# Design review of an antibody Fv against an archaeal NifU domain protein

The surface covered by the modelled binder spans strands, neighbouring loops and helical segments of the target, mixing aliphatic side chains with many acidic and polar ones. The target is an archaeal NIF system FeS cluster assembly NifU C-terminal domain-containing protein.

Target sequence: MVDKQLILDSVGPVQAVLDAHDGIVNVVDTTGGIISISLEGGCTGCGSTPMTAMQIYYSLMKLHEVNDVIFLNGELPEYMRQFIDEKLSHEADE

Starting design: VH: QVQLVQSGAEVKKPGASVKVSCKASGYTFDDHLTNWMRQAPGQGLEWMGWIILNNGYTKYADKFQGRVTFTLDTSISTAYMELSRLRSDDTAVYYCARVKEGGLIFAYWGQGTLVTVSS VL: DVVMTQSPLSLPVTLGQPASISCRSSQSYSSSVALNRIHWYLQKPGQSPQLLIYKLSNLHSGVPDRFSGSGSGTDFTLKISRVEAEDVGVYYCMQTFNTPLTFGQGTKLEIK

The predicted pose of the binder on its target:
């Protein structure tokens, strides 16, 4: 089981951006390293919501404990997910 | 120690459905991701999808979407895989597997269930 | 879908000699995030698959240190420094970075 606090700490920088728009990141479930997320409040349906979902997806998928990230309200379009997947597969190691 | 025990072999006709069970023992059933794979005779392994105990979220490989359903009965620590509209090329050994904490790393496998589909 | 292609498909080996199994992915994996999602399984005759190597190079509990895993990009390798009779079976590589999760087609190791 992945620790919810580890997930919340990892999205801290994104939460700061959401705070500027009165948005909240809810970590709903972490079973099996599959992180279920709800983005709530703020500019619901505005153009910045998919960008925020991308940032969360990128940050969480870098964690070795995380196997997938699911946005419960459809905040991450498939084409954006595919873009991040491509980036993550090719990033240089430190 | 974790054990996964699957239901027995089945023989089905094309167009029928099959439901394979996978019972877990040896630790609590409350935080596990159950995966299903199959292996056609003389062939390699094929991932079918997963189900999460806590929320019942399922992910199915596109190939099986619309024909496969995963369910759970937590009261008896059992996961189920049902495959409908069977065809002869669905003949395979079906496996359940559980991950070790921290990954999609299949550390625990059931013994397999042979499903034979023949006219 | 990411295709994992193993070679050779059949590998006869003399006892005590080294063995090497190649696995090539259709997608390049060069980051640590991606490489941590490459795994190997062994299916002994008549048995279910068993975990052998996880996260590219880590040996599962009880696996002898004569096994090793490595790789990057599209090329991944499992090596056995000295083959023993108990090593007979079919070896599968696997990627868990992209869904659907995919296995290689298997390499059958036999004692000649």
């Amino acid at each position: 089981m992945v620790d919810k606090q580890l997930i919340l700490d990892s999205v801290g920088p994104v939460q700061a951006v959401l705070d500027a728009h009165d948005g909240i990141v809810n970590v709903v479930d972490t079973t099996g390293g599959i992180i279920s997320i709800s983005l709530e409040g703020g500019c619901t349906g505005c153009g910045s919501t998919p960008m925020t979902a991308m940032q969360i997806y990128y940050s969480l998928m870098k964690l070795h404990e995380v196997n997938d990230v699911i946005f419960l309200n459809g905040e991450l379009p498939e084409y954006m997910r595919q873009f991040i997947d491509e980036k993550l597969s090719h990033e240089a190691d430190e | 120690q974790v054990q996964l025990v699957q239901s027995g072999a089945e023989v089905k006709k094309p167009g029928a459905s099959v439901k394979v069970s996978c019972k877990a023992s040896g630790y609590t059933f409350d935080d596990h991701l159950t995966n299903w794979m199959r292996q056609a005779p003389g062939q390699g392994l094929e991932w079918m999808g997963w189900i999460i105990l806590n929320n019942g979220y399922t992910k199915y490989a596109d190939k099986f979407q619309g024909r496969v359903t995963f369910t759970l009965d937590t009261s008896i620590s059992t996961a189920y895989m049902e495959l409908s509209r069977l065809r002869s090329d669905d003949t395979a050994v079906y496996y359940c597997a559980r991950v070790k904490e921290g990954g999609l790393i299949f550390a625990y496998w059931g013994q397999g269930t042979l499903v034979t589909v023949s006219s | 879908d990411v295709v994992m292609t193993q070679s050779p498909l059949s590998l006869p080996v003399t006892l005590g000699q080294p063995a090497s199994i190649s696995c090539r992915s259709s997608q390049s994996y060069s980051s640590s995030v991606a490489l941590n999602r490459i795994h190997w399984y062994l299916q002994k005759p008549g048995q279910s698959p068993q975990l052998l190597i996880y996260k590219l190079s880590n040996l599962h509990s009880g696996v002898p240190d004569r096994f090793s895993g490595s790789g990057s990009g599209t090329d991944f390798t499992l090596k056995i420094s000295r083959v023993e009779a108990e090593d007979v079976g079919v070896y599968y590589c696997m990627q868990t970075f992209n869904t659907p999760l995919t296995f290689g087609q298997g390499t059958k190791l036999e004692i000649k």

Every structure here is predicted, and every binding outcome is inferred from those predictions, not measured. Binder residues carry H: for the heavy chain or L: for the light chain, and target residues have no prefix. Numbering is sequential along each chain and follows no antibody scheme. Each variant is made from the current lead, initially the starting design.

Variant 1. Relative to the current lead, H:I52M/H:G103H/L:S32H makes the Fv a poorer predicted binder. It puts a flexible methionine in CDR-H2 and imidazole rings in CDR-H3 and CDR-L1. Neither design has a reliable placement on the target, so contacts cannot explain the decline, and the mutations are dropped.

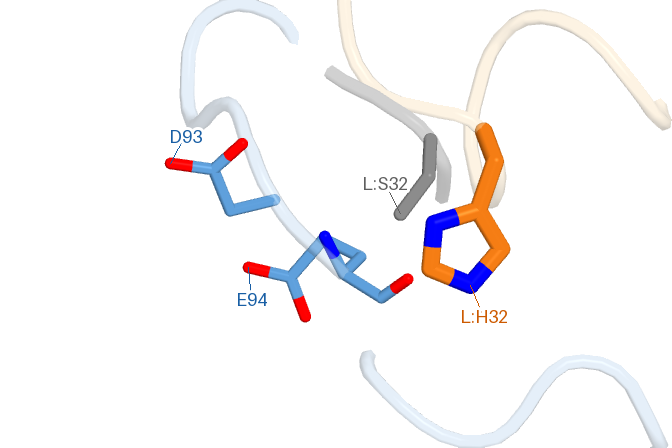
L:S32H is shown with target Asp93 and Glu94, with the old side chain in gray, the new one in orange and target residues in blue. Here and below, any dashes link polar atoms that lie close in one sampled model; the text counts only contacts that most of the models share.

Variant 2. The Fv with H:D31Q/H:H32Q/L:S31K is expected to bind less avidly than the current lead. Glutamines replace an acid and a ring in CDR-H1, while a long cationic side chain replaces serine in CDR-L1. The binding mode stays uncertain, leaving the cause unknown, and the lead stands.

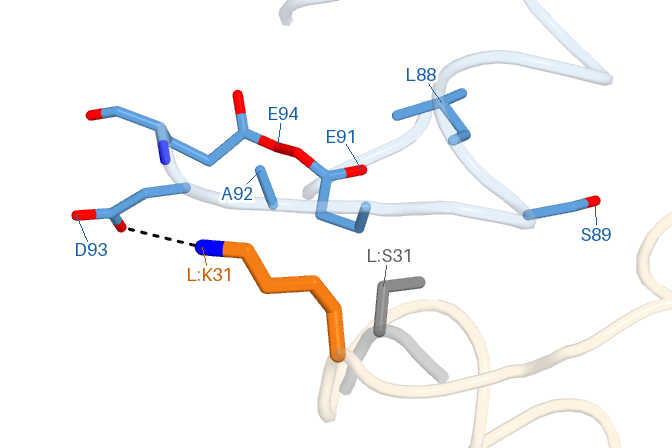
L:S31K is shown with target Leu88, Ser89, Glu91 and Asp93.

Variant 3. Adding H:N54Y is predicted to make binding weaker. A small CDR-H2 amide becomes a bulky phenol, but neither residue can be assigned dependable contacts. The asparagine stays.

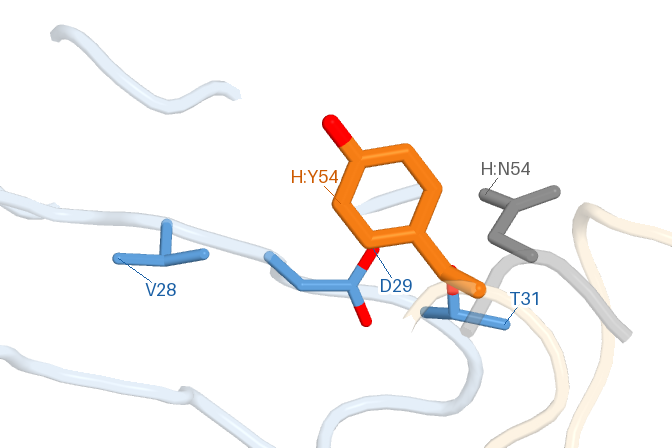
H:N54Y is shown with target Val28, Asp29 and Thr31.

Variant 4. With L:S30K, the modelled Fv grips the target about the same. Extra length and positive charge at this CDR-L1 position do not settle the binder into a defined orientation, and the starting design remains the lead.

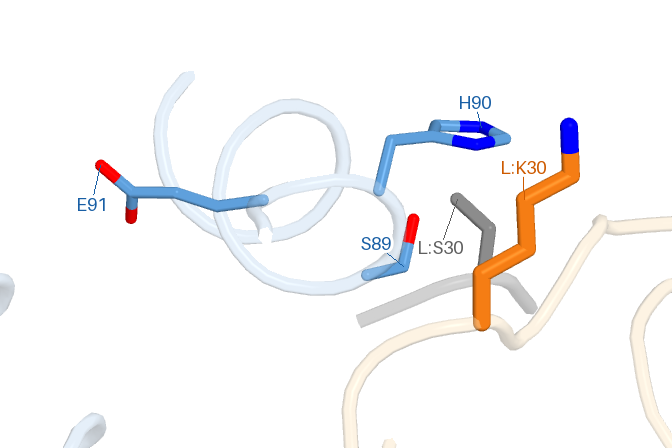
L:S30K is shown with target Ser89, His90 and Glu91.

Variant 5. Of the current lead and the H:D31I/H:L104T/L:N98Y variant, the better predicted binder is the lead. CDR-H1 trades charge for hydrophobic bulk, CDR-H3 trades leucine for a smaller polar residue, and CDR-L3 gains a ring. Neither complex is modelled firmly enough to explain the result, and the set is discarded.

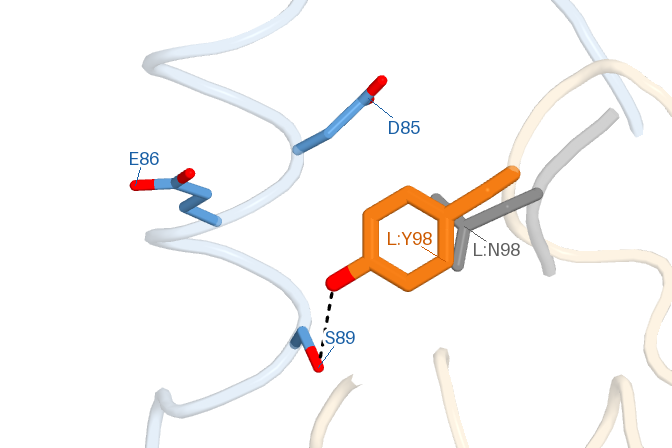
L:N98Y is shown with target Asp85, Glu86 and Ser89.

Variant 6. Relative to the current lead, H:L104F/L:R37K/L:T99S makes the Fv a better predicted binder, and it becomes the lead. A well-defined interface now appears. H:Phe104 rests against Ile34 and Asn67, L:Lys37 also lies against Asn67, and L:Ser99 grazes Arg81. The phenyl ring may offer Ile34 a broader nonpolar face than leucine does, but no mutation can be credited separately.

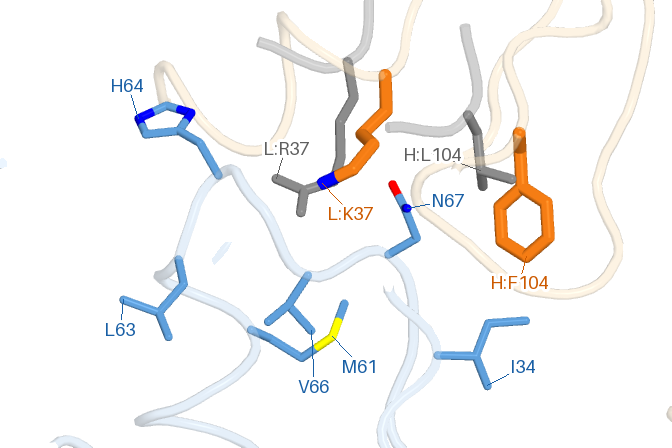
L:R37K and H:L104F are shown with target Ile34, Met61, His64 and Asn67.

Variant 7. The Fv with H:G103S/L:Q27Y/L:S31D is expected to bind far less avidly than the current lead. In the lead, H:Gly103 hydrogen-bonds to Gly32 backbone to backbone, L:Gln27 bonds to Glu86 and Ser89, and L:Ser31 bonds to the main chain of Leu88 and Ser89. Any of the replacements could disturb these precise polar contacts. The variant has no settled placement and is dropped.

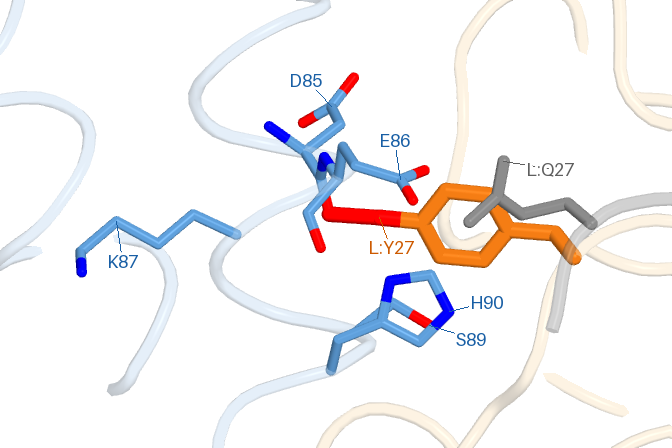
L:Q27Y is shown with target Asp85, Glu86, Ser89 and His90.

Variant 8. Adding H:D30F/H:G103H/L:Y29N is predicted to make binding much weaker. Beforehand, H:Asp30 brushes Met1, H:Gly103 bonds to Gly32, and L:Tyr29 leans on Ser89. Afterwards, the orientation is uncertain. A need for glycine's small size or backbone freedom would fit variants 1, 7 and 8, although none isolates that position. The lead is kept.

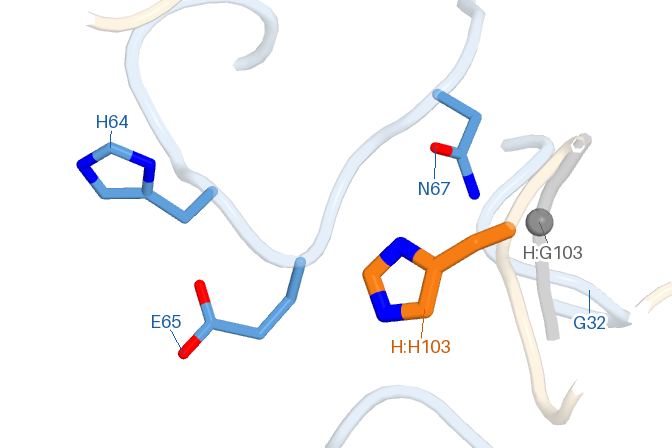
H:G103H is shown with target Gly32, His64, Glu65 and Asn67, with the variant laid onto the earlier design's pose.

Variant 9. Of the current lead and the L:S31D variant, the better predicted binder is by far the lead. The L:Ser31 hydroxyl bonds to the backbone of Leu88 and Ser89, while the residue also pairs with Ser89 through its main chain and sits against Glu91. Aspartate alone is enough to lose the defined binding mode, probably because its carboxylate cannot donate hydrogen bonds and brings negative charge near Glu91. This mutation could by itself account for variant 7. Serine stays.

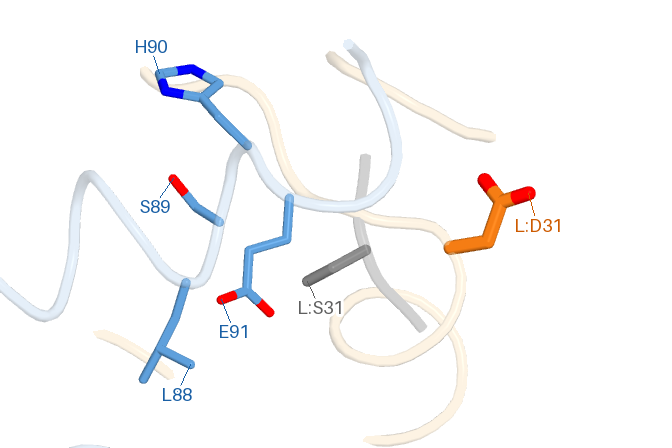
L:S31D is shown with target Leu88, Ser89, His90 and Glu91.

Variant 10. With H:D30E/L:Y29F/L:F97Y, the modelled Fv grips the target far worse. The acid beside Met1 lengthens, L:Tyr29 loses its hydroxyl, and L:Phe97, which covers Asp85, Leu88 and Ser89, gains one. Conservative as these changes look, the variant cannot be reliably placed. An added hydroxyl may fit poorly against that helix, but this is not tested alone, and the set is rejected.

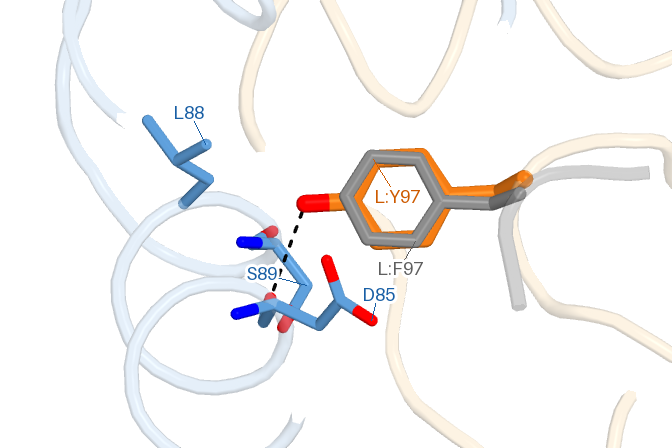
L:F97Y is shown with target Asp85, Leu88 and Ser89.

Variant 11. Relative to the current lead, H:D30N/L:S30T/L:A34E makes the Fv a far poorer predicted binder. In the lead, H:Asp30 is peripheral, L:Ser30 bonds to the backbone of Ser89 and His90, and L:Ala34 tucks against Ser89. A branched threonine or a long, charged glutamate might crowd this close approach, though the variant yields no trustworthy contacts to check. Nothing is carried forward.

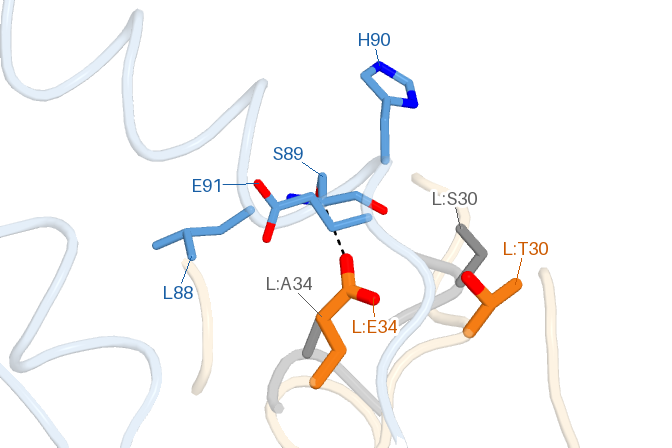
L:S30T and L:A34E are shown with target Leu88, Ser89, His90 and Glu91.

Variant 12. The Fv with H:L33D/H:F104L/L:S31T is expected to bind much less avidly than the current lead. H:Leu33 and H:Phe104 both meet Ile34 in the lead, and the variant makes one charged and shrinks the other. Threonine keeps the L:Ser31 hydroxyl but adds a methyl near the target backbone. Reduced hydrophobic cover or local crowding could explain why the placement becomes uncertain. The lead is unchanged.

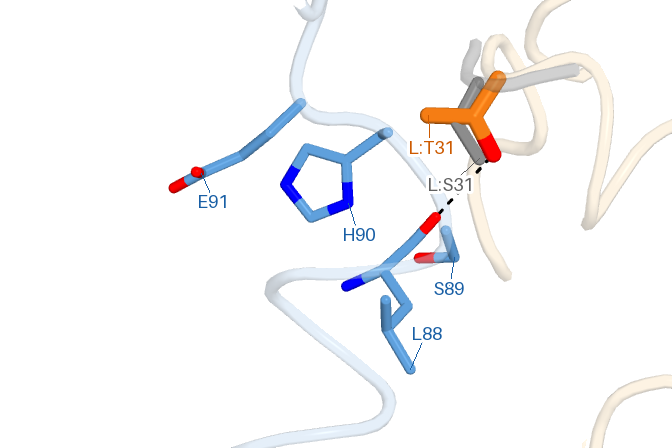
L:S31T is shown with target Leu88, Ser89, His90 and Glu91.

Variant 13. Adding H:G102D is predicted to make binding tighter, and the variant becomes the lead. The backbone hydrogen bond from H:Gly102 to Asn67 gives way to a glancing contact from aspartate, and L:Ser30 loses its bond to the His90 backbone. These contacts do not explain the gain.

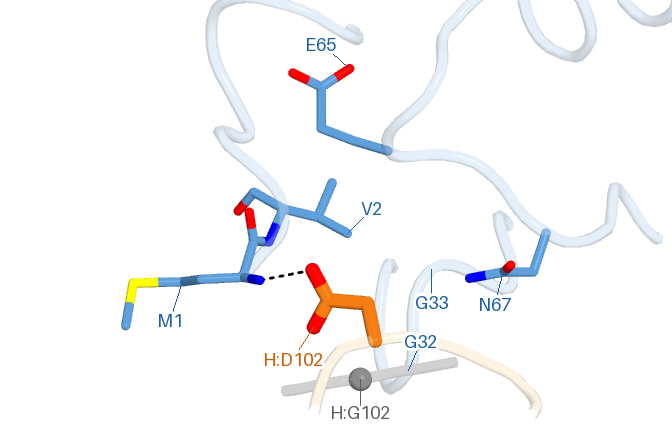
H:G102D is shown with target Met1, Gly32, Glu65 and Asn67.

Variant 14. With H:L33V/H:N55T/L:S30K, the modelled Fv grips the target better, and all three mutations are carried forward. H:Val33 keeps leucine's contact with Ile34 and adds Thr31, while H:Thr55 sits against Asp29, which asparagine only skims. L:Lys30 retains the backbone pairing with Ser89 and lies along His90. Elsewhere, L:Ser28 gains a hydrogen bond to His90 and L:Val33 meets His64. Compact branched side chains may suit the surface around Asp29 and Thr31, but the credit cannot be divided. The neutral result for L:S30K in variant 4 comes from a different background.

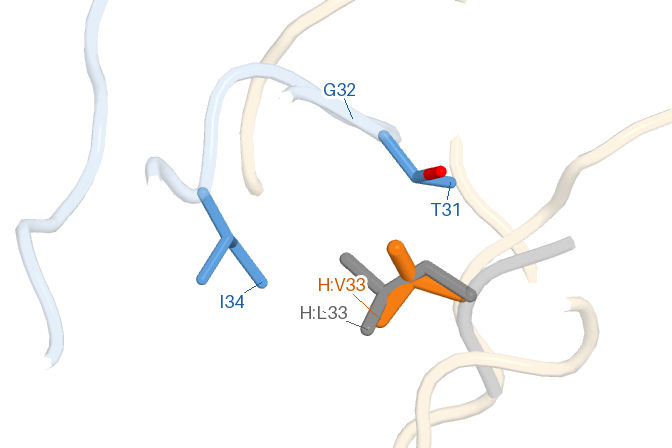
H:L33V is shown with target Thr31, Gly32 and Ile34.

Variant 15. Of the current lead and the H:Y57V/L:Y29L/L:T96S variant, the better predicted binder is the lead, by a wide margin. H:Tyr57 spreads across Val28, Ser36 and Leu72, whereas valine only just reaches Ile70 and Leu72. L:Leu29 touches Ser89 as lightly as tyrosine does, and L:Ser96 picks up a faint contact with Asn67. L:Asn98 gains a hydrogen bond to Ser89, but L:Gln27 loses its bond to Ser89, and L:Ser28 loses bonds to Ser89 and His90. Both lost aromatic coverage and a loosened CDR-L1 plausibly contribute, and the set is dropped.

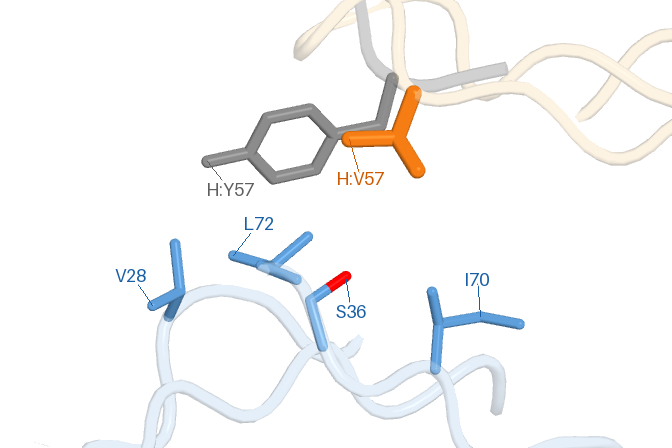
H:Y57V is shown with target Val28, Ser36, Ile70 and Leu72.

Variant 16. Relative to the current lead, H:E101D makes the Fv an equivalent binder in the predictions. H:Glu101 has no consistent target contact, and aspartate merely brushes Met1. Shortening a peripheral acid seems to matter little, and the lead is retained.

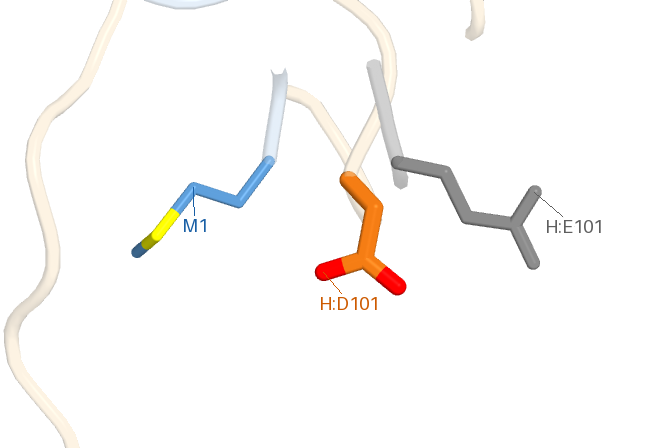
H:E101D is shown with target Met1.

The best design overall is variant 14, which carries H:L33V/H:N55T/H:G102D/H:L104F/L:S30K/L:R37K/L:T99S. It has a confidently modelled interface and is predicted to bind far better than the starting design.

Final design: VH: QVQLVQSGAEVKKPGASVKVSCKASGYTFDDHVTNWMRQAPGQGLEWMGWIILNTGYTKYADKFQGRVTFTLDTSISTAYMELSRLRSDDTAVYYCARVKEDGFIFAYWGQGTLVTVSS VL: DVVMTQSPLSLPVTLGQPASISCRSSQSYKSSVALNKIHWYLQKPGQSPQLLIYKLSNLHSGVPDRFSGSGSGTDFTLKISRVEAEDVGVYYCMQTFNSPLTFGQGTKLEIK

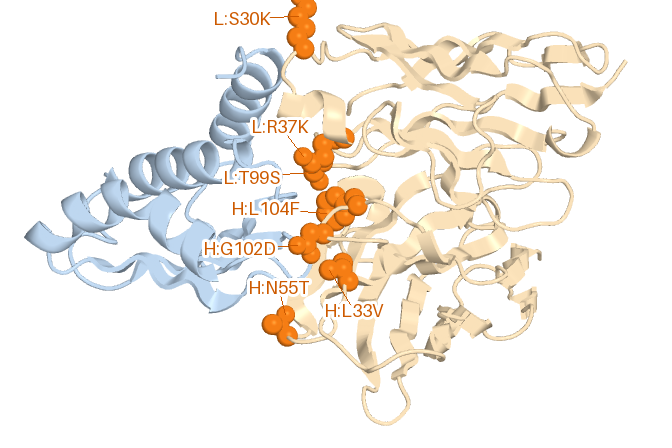
The whole final complex is shown with the target in pale blue, the binder in pale orange and side chains that differ from the start as orange spheres.

On the heavy chain, the predictions favor nonpolar and aromatic cover over the target's strands. H:Val33, H:Trp50, H:Ile52 and H:Phe104 gather around Ile34, H:Tyr57 spans Val28, Ser36 and Leu72, and compact H:Thr55 meets Asp29. H:Gly103 supplies a backbone bond to Gly32. H:Lys59 forms a salt bridge with Asp68, though it also sits near the like charge of Arg81 and is untested. H:Asp102 is favored over glycine for no evident structural reason.

On the light chain, they favor a close hydrogen-bonded fit along Glu86 to Asp93, centred on Ser89. Polar L:Gln27, L:Ser28, L:Ser31 and L:Ser32 provide it, together with the L:Lys30 backbone. Small L:Ala34 and aromatic L:Phe97 lie against the helix, while L:Asn36 bonds to His64 and L:Lys37 meets Asn67.

The clearest thing to avoid is aspartate in place of L:Ser31. On evidence from combined mutations only, the predictions also disfavor replacing H:Gly103, shrinking H:Tyr57 or H:Phe104, placing an acid at H:Val33 or L:Ala34, and adding a hydroxyl to L:Phe97.